The target is an EthD family reductase from Actinomycetes.

Target sequence: MPKIIAMFKFRDDKPYEECREHWKTVHSEVVTRSLPECRRYIQNVGVRVRSKAWEYDGVAELWFDDMDAIRRSFEGSRADELRADELNFADMSSSTWMIVNENEVFPGPGTAGTSA

Starting binder sequence: ELEVLASIGDDAFFKYKGYRFAFVKGKLGPYGSFPFASEPPEEVQEIPEKASEEYKKEKEKNPDLDLEDFIKEKLR

The two are predicted to dock like this:
């Protein structure tokens, strides 16, 4: 099951909390209706650690069944609303992404005892 | 031919002749970073590139110049 990892900083011309709230609420709804083939969507924000400045403010993870599902989701006009909404909170000059395959070395707490 | 999908300040997302483009901080950005986006032919690419250079010059002369208005004028 492939996953998109997208990383970005919030806009520097808006308050941090405004960008974070837009991403958490408004953008979540946009993703839900724009990407019906996305199986799981997780939003990550940096946790403050002493004397560490993160390179990004947000990291999104989006799971799909296969590469064709990703292609269908982004190659046409389906994701146009999603990309347009990103202007409201993300610094597009900081944005990058990659498509990954997971190697689960051992199951996490939520997957222990789940049968296949 | 031209569809402006979003614009805020000096950032914009638009479609031109069926291809997607972005202005990022007043410059044509790496829109080709959209997963699986079609790459425009060079002749289509040149027009937004020229507009980007012109926007920089015109913005220096007129700081109140609006990016969306500029895009609509230049790429109509």
């Amino acid at each position: 099951m492939p996953k998109i990892i997208a990383m970005f900083k919030f806009r520097d011309d808006k308050p941090y909390e405004e960008c974070r709230e837009h991403w958490k609420t408004v953008h979540s709804e946009v993703v839900t209706r724009s990407l019906p083939e996305c199986r799981r969507y997780i939003q990550n924000v940096g946790v403050r650690v002493r004397s560490k400045a993160w390179e990004y403010d947000g990291v999104a993870e989006l799971w799909f069944d296969d590469m064709d599902a990703i292609r269908r989701s982004f190659e046409g006009s389906r994701a146009d609303e999603l990309r347009a909404d990103e202007l409201n909170f993300a610094d597009m000059s900081s944005s990058t992404w990659m498509i990954v395959n997971e190697n689960e070395v051992f199951p996490g707490p939520g997957t222990a005892g789940t049968s296949a | 031919e031209l569809e402006v999908l979003a614009s805020i300040g000096d950032d914009a997302f638009f479609k031109y002749k069926g291809y997607r483009f972005a202005f990022v901080k007043g410059k044509l950005g790496p829109y080709g970073s959209f997963p699986f986006a079609s790459e425009p032919p060079e002749e289509v690419q040149e027009i937004p590139e020229k507009a980007s250079e012109e926007y920089k010059k015109e913005k220096e002369k007129n700081p109140d110049l609006d990016l969306e208005d500029f895009i609509k004028e230049k790429l109509r």

Every structure and binding outcome here is a prediction from a computer model of the complex, not a measurement.

The first design is F13Y + F36H. In the starting binder, our template, strand residue F13 rests against target D80, R83 and A84, while loop residue F36 sits among target M67, I70, R71 and I99. The predicted change in binding is a decrease. Y13 lies against target R83 and L87, and H36 reaches only target E75. The smaller, more polar histidine may suit that largely hydrophobic patch poorly, though either mutation could be responsible.

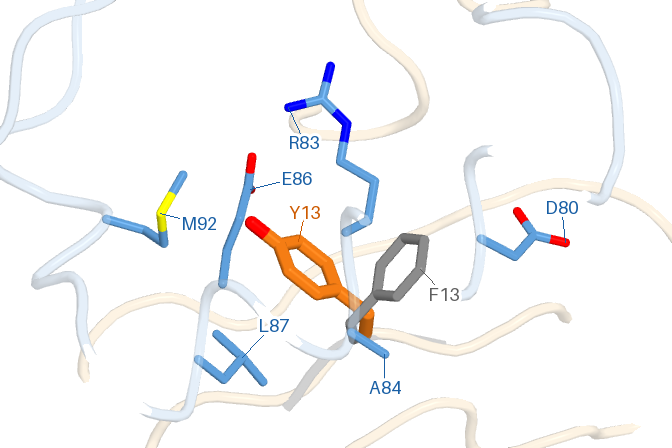
F13Y near target D80, R83, A84 and L87, with the old side chain gray, the new one orange and target residues blue. Here and below, any dashes link polar atoms that lie close in one sampled model; the description keeps to bonds found in a majority of the models.

Next comes L5M + F36Y. L5, on the first strand, leans on target D80, and F36 occupies the patch around target I70. Predicted binding with this pair holds, and the template stays. M5 still meets target D80, while Y36 contacts target I70, R71, F74 and E75. A large six-membered ring seems enough to preserve useful packing.

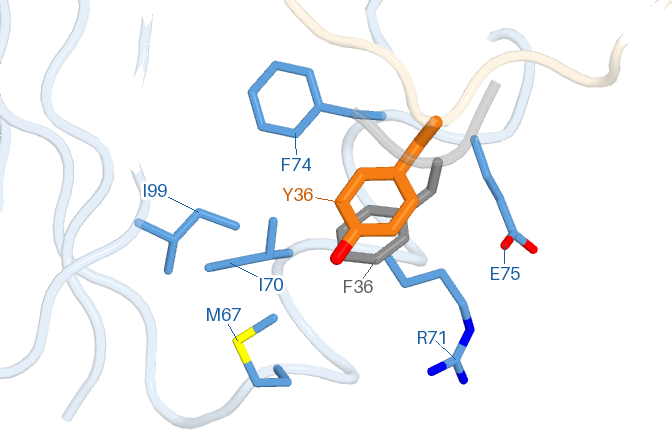
F36Y beside target M67, I70, R71, F74, E75 and I99.

In I8V + S33N, strand residue I8 starts against target L87, and loop residue S33 only grazes target R83 and W97. Incorporating both is predicted to boost affinity, so this becomes the template. V8 retains target L87 and adds packing and a backbone hydrogen bond with target R11, while N33 finds no lasting partner. The shorter valine may let the strand settle closer, but its contribution is not isolated.

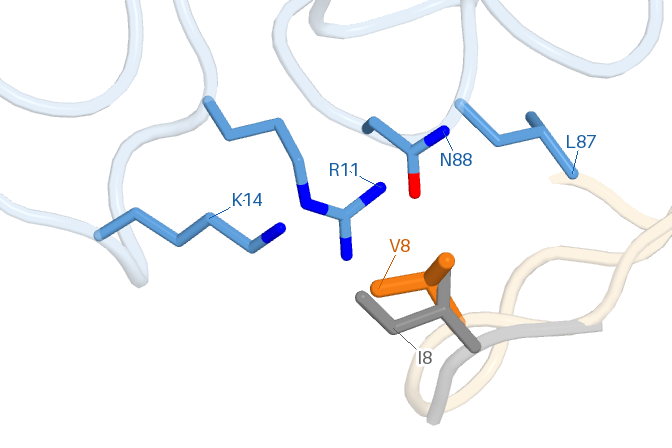
I8V with target R11, K14, L87 and N88.

F13M + F34L replaces two aromatic rings: F13 lies over target D80, R83 and A84, and loop residue F34 touches target F74 and R83. The pair is a predicted loss for binding. M13 trades target D80 for M92, L34 trades target R83 for W97, and binder V8 loses its hydrogen bond. Flat rings may cover this helical surface better than aliphatic chains do.

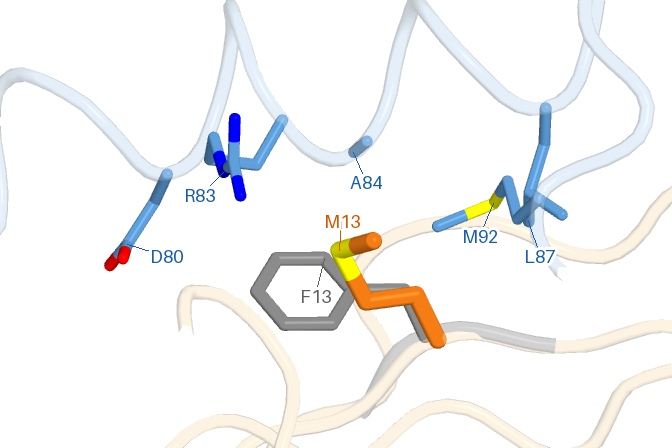
F13M with target D80, R83, A84, L87 and M92.

A6G + F13Y alters neighboring strands, where A6 touches target A84 and F13 covers target D80, R83 and A84. With these in place, the target is predicted to be engaged better than by the template, and both are carried forward. G6 hardly reaches the target, while Y13 keeps the old ring's contacts and adds a hydrogen bond to target D80. That bond was absent in the first design, so tyrosine's value may depend on its surroundings, perhaps on room left by glycine.

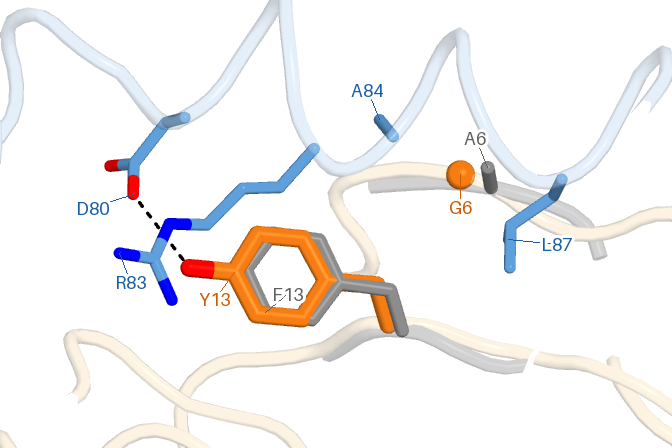
F13Y and A6G facing target D80, R83, A84 and L87.

D11E + R20L changes two strand residues that form salt bridges, D11 with target R11 and R20 with target D80. If it is applied, predicted binding goes down sharply. E11 preserves its bridge, whereas L20 merely brushes target R83. Losing the positive charge at position 20 is the likelier cause, even though binder K15 now pairs with target D80.

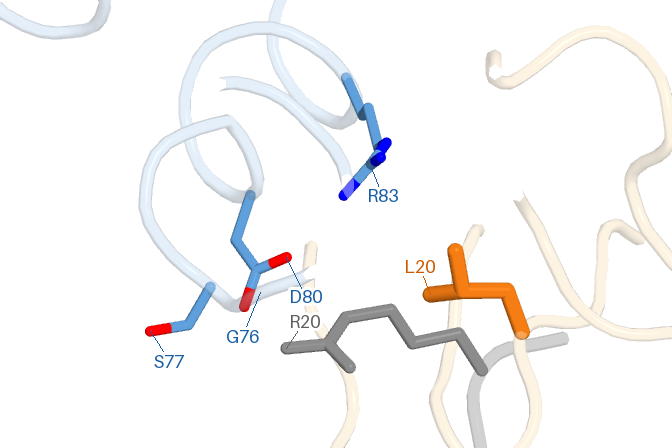
R20L near target G76, S77, D80 and R83.

In L5E + F34R, L5 begins against target D80, and F34 only skims target R83 and W97 in the current template. The model's verdict is a decrease in binding. E5 puts a negative charge beside target D80, and R34 puts a positive one beside target R83. Repulsion at either site could explain the result.

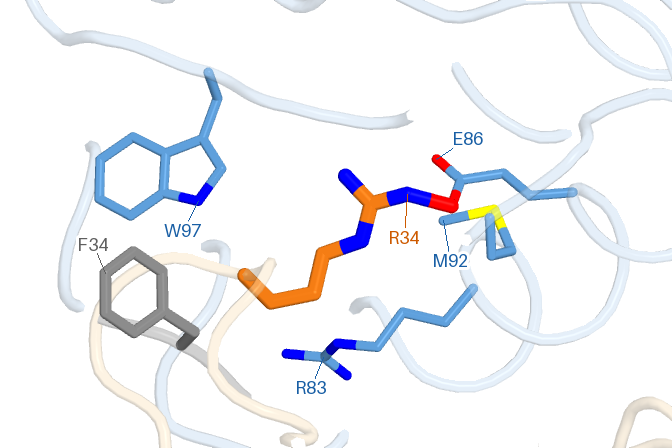
F34R with target R83, E86, M92 and W97.

L5F + K25L follows. L5 contacts target D80, while loop residue K25 forms a salt bridge with target D91 and a hydrogen bond with target S93. Predicted binding worsens greatly. F5 stays against target D80, but L25 can only rest against target S93. Leucine cannot replace lysine's charged and polar interactions, a plausible source of the drop.

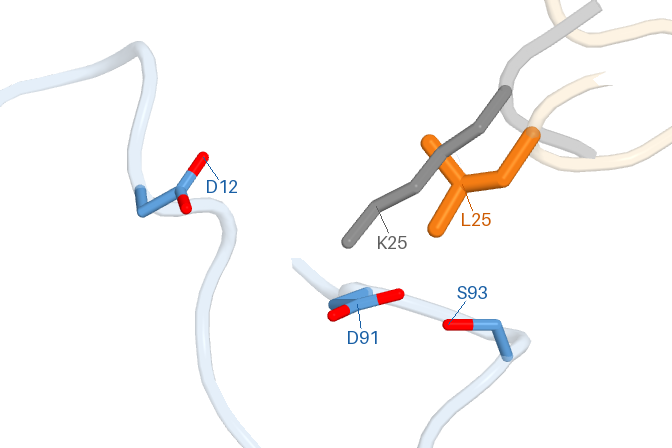
K25L beside target D12, D91 and S93.

L5Y + N33S changes the leucine next to target D80 and an asparagine that scarcely reaches target R83. Incorporating them is not expected to alter affinity, and the template is kept. Y5 maintains the contact with target D80, and S33 just grazes target W97. Position 5 can apparently hold a ring, which points toward K25L as the main problem in the previous design.

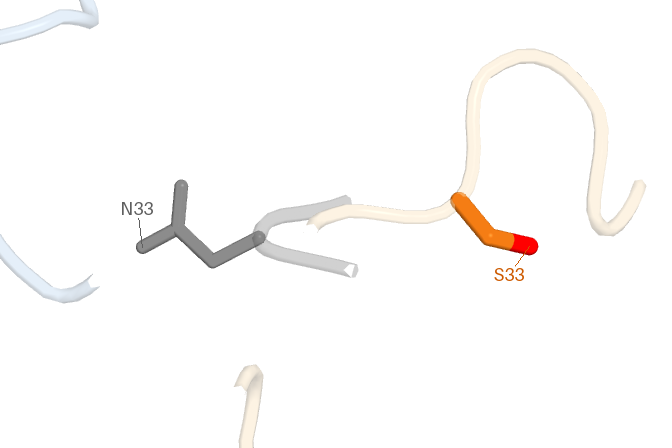
N33S, with the old binder laid onto the new pose and no target residue close enough to draw.

A22L + P48A involves a residue in the third strand and one in a helix, neither in steady contact with the target. The pair is a predicted gain for binding and becomes the template. L22 reaches target M92, while A48 still makes no lasting contact. Elsewhere, binder K25 gains a salt bridge with target D12, and binder D11 meets target L87. Leucine probably fills a hydrophobic gap that alanine is too short to span, though an indirect effect of P48A remains possible.

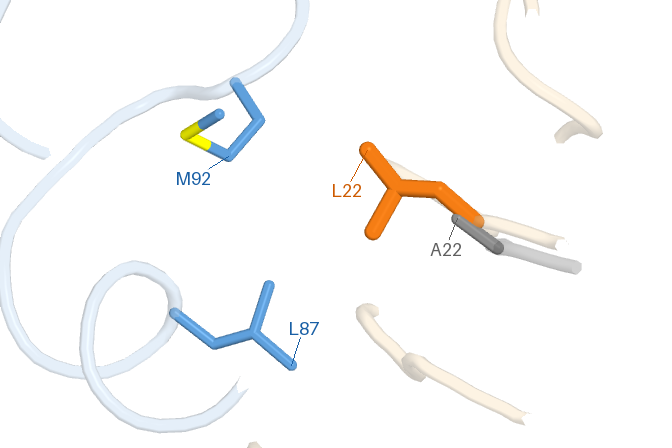
A22L with target L87 and M92.

Before K25P + N33R, K25 bridges target D12 and D91, and N33 now has a backbone hydrogen bond to target W97. With these mutations in place, the target is engaged far worse in the model than by the template. Neither new residue holds a contact, and binder G32 also loses its backbone bond to target W97. Proline removes the charge and restricts the backbone, so it may disturb the loop as well.

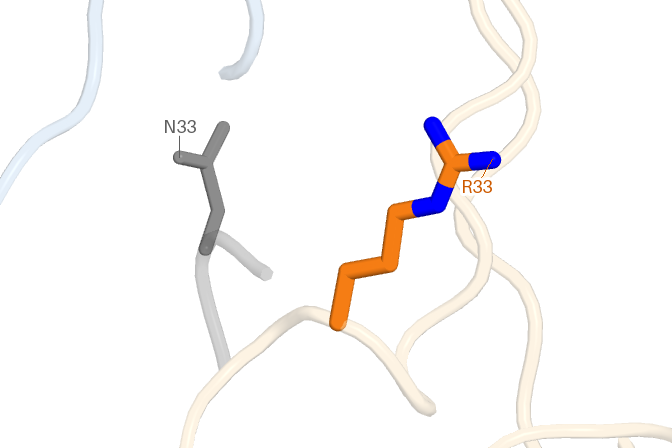
N33R, with the old binder laid onto the new pose and no target residue near enough to show.

In A12S + F36Y, strand residue A12 lies at the fringe of target L87, and F36 nestles against target I70, R71, E75 and I99. If both are applied, predicted binding stays flat, leaving the template unchanged. S12 remains peripheral, and Y36 keeps those contacts except target I99. Tyrosine again looks like an acceptable substitute with no evident advantage.

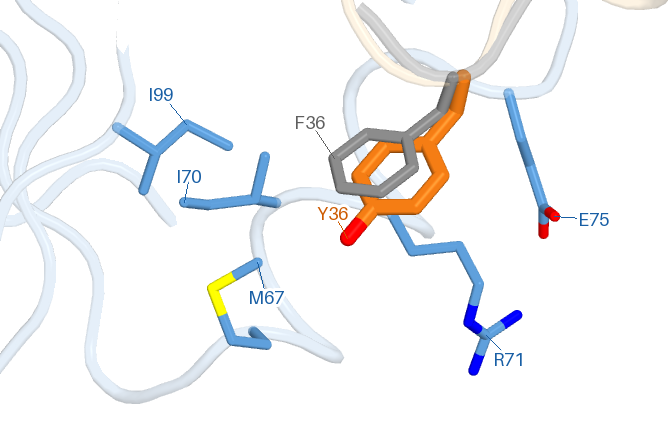
F36Y among target M67, I70, R71, E75 and I99.

A12P + Y13F changes adjacent strand residues. A12 hardly meets target L87, while Y13 hydrogen-bonds to target D80 and covers target R83 and A84. The predicted change is a large decrease. The model cannot place this binder reliably, so contacts offer no explanation. Earlier templates tolerate F13, which casts suspicion on proline: it lacks the backbone NH used in strand pairing.

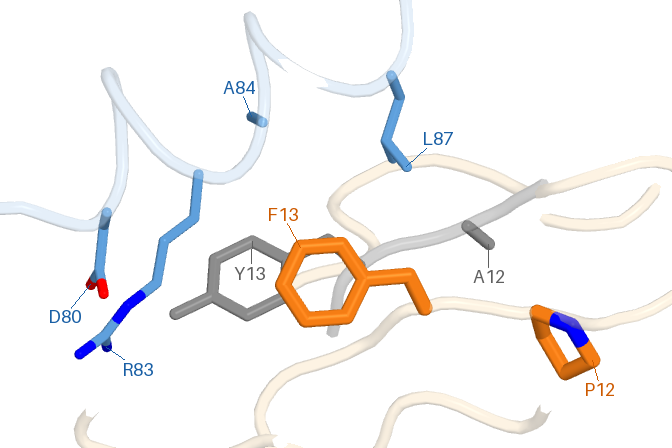
Y13F and A12P with target D80, R83, A84 and L87.

L5F + K25N revisits the leucine against target D80 and the lysine between target D12 and D91. Binding is predicted to worsen greatly. F5 keeps its contact, and N25 hydrogen-bonds to target D91 and S93, but the salt bridges are gone. Neutral polarity seems a poor substitute for charge here, although a cost from F5 cannot be excluded.

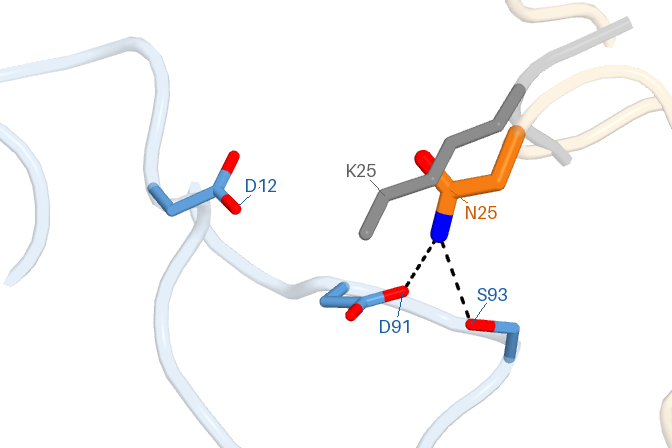
K25N near target D12, D91 and S93.

With L5I + N33R, the starting contacts are L5 against target D80 and the backbone bond from N33 to target W97. Incorporating the pair is expected to reduce affinity. I5 and R33 both preserve those interactions, so the contacts do not explain the loss.

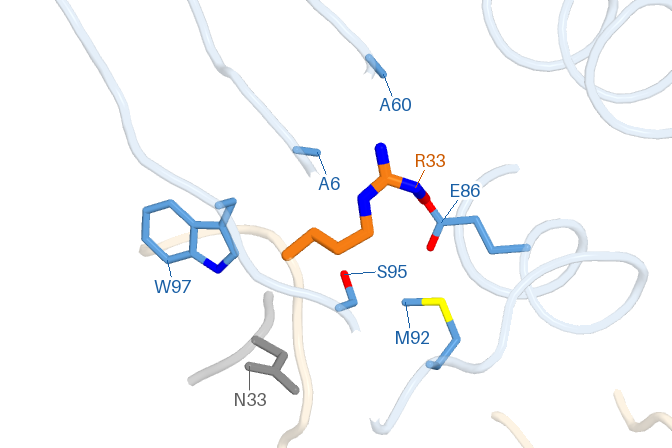
N33R with target E86, M92, S95 and W97.

Y13H + R20D changes two partners of target D80: Y13 supplies a hydrogen bond and packing, and R20 a salt bridge. This is a large predicted loss for binding. H13 touches only target R83, and D20 sets a negative charge near target D80. Attraction has probably turned to repulsion, and the bridge that binder K15 gains to target D80 again appears insufficient.

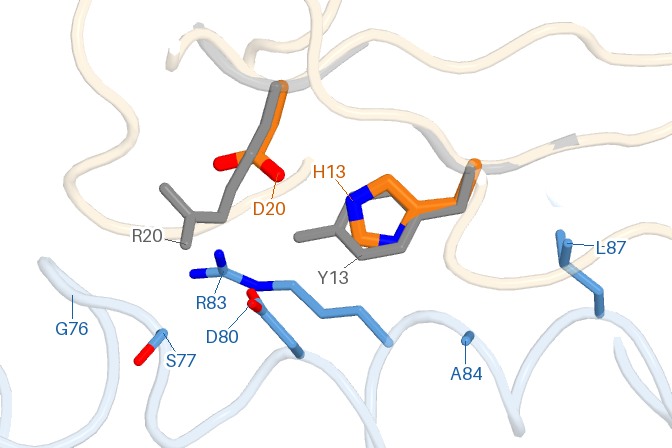
Y13H and R20D facing target D80, R83, A84 and L87.

In V8K + P35V, V8 starts against target L87 and N88, and loop residue P35 against target F74 and W97. With both in place, predicted engagement is far worse than the template's. No trustworthy binding arrangement emerges, so any reason is tentative. Lysine may be too long and charged for its site, or the loop may need proline's shape.

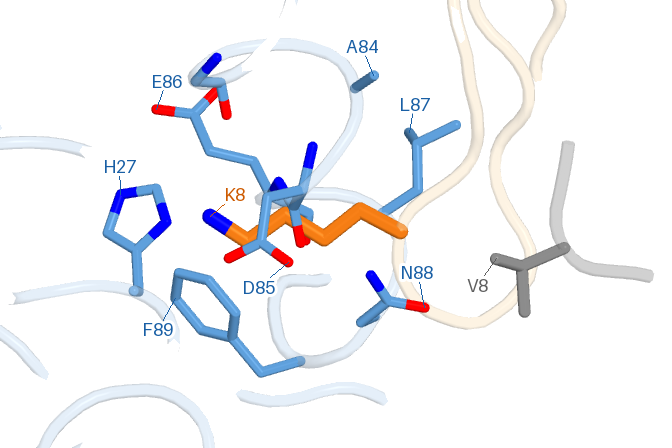
V8K near target A84, L87 and N88, with the variant laid onto the earlier design's pose.

The best design is the template that carries A6G + I8V + F13Y + A22L + S33N + P48A. It is predicted to bind far better than the starting binder, and its interface is modeled with confidence.

Final binder sequence: ELEVLGSVGDDAYFKYKGYRFLFVKGKLGPYGNFPFASEPPEEVQEIAEKASEEYKKEKEKNPDLDLEDFIKEKLR

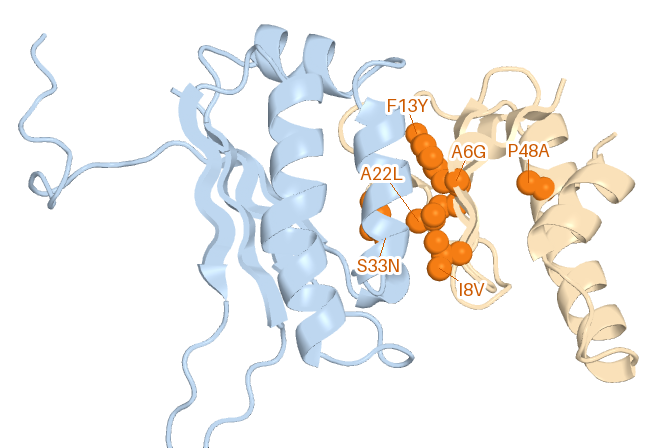
The whole final complex, with the target pale blue, the binder pale orange and side chains that differ from the start as orange spheres.

Since every design changes two positions, the lessons for single residues are inferences. The predictions most clearly favor positive charges facing the target's acids: binder R20 at target D80, and binder K25 at target D12 and D91. Every design that replaces either is predicted to bind far worse. Binder D11 supplies the opposite pairing with target R11.

Around those charges, the predictions favor close packing. Binder position 13 suits a large aromatic over target R83 and A84, preferably a tyrosine able to hydrogen-bond to target D80, as seen alongside G6. Compact V8 suits target L87, and hydrophobic L22 and V24 cover target M92. In the binder's loop, the G32 and N33 backbone and P35 meet target W97, F34 lies against target R83, and position 36 takes phenylalanine or tyrosine beside target I70 and R71. Binder position 5 is more forgiving, accepting leucine, methionine or tyrosine.

The predictions argue against acids near target D80 and arginine near target R83. On the binder, they also counsel caution with histidine at 13 or 36, arginine at 33, proline at 12 or 25, and lysine at 8 combined with the loss of P35.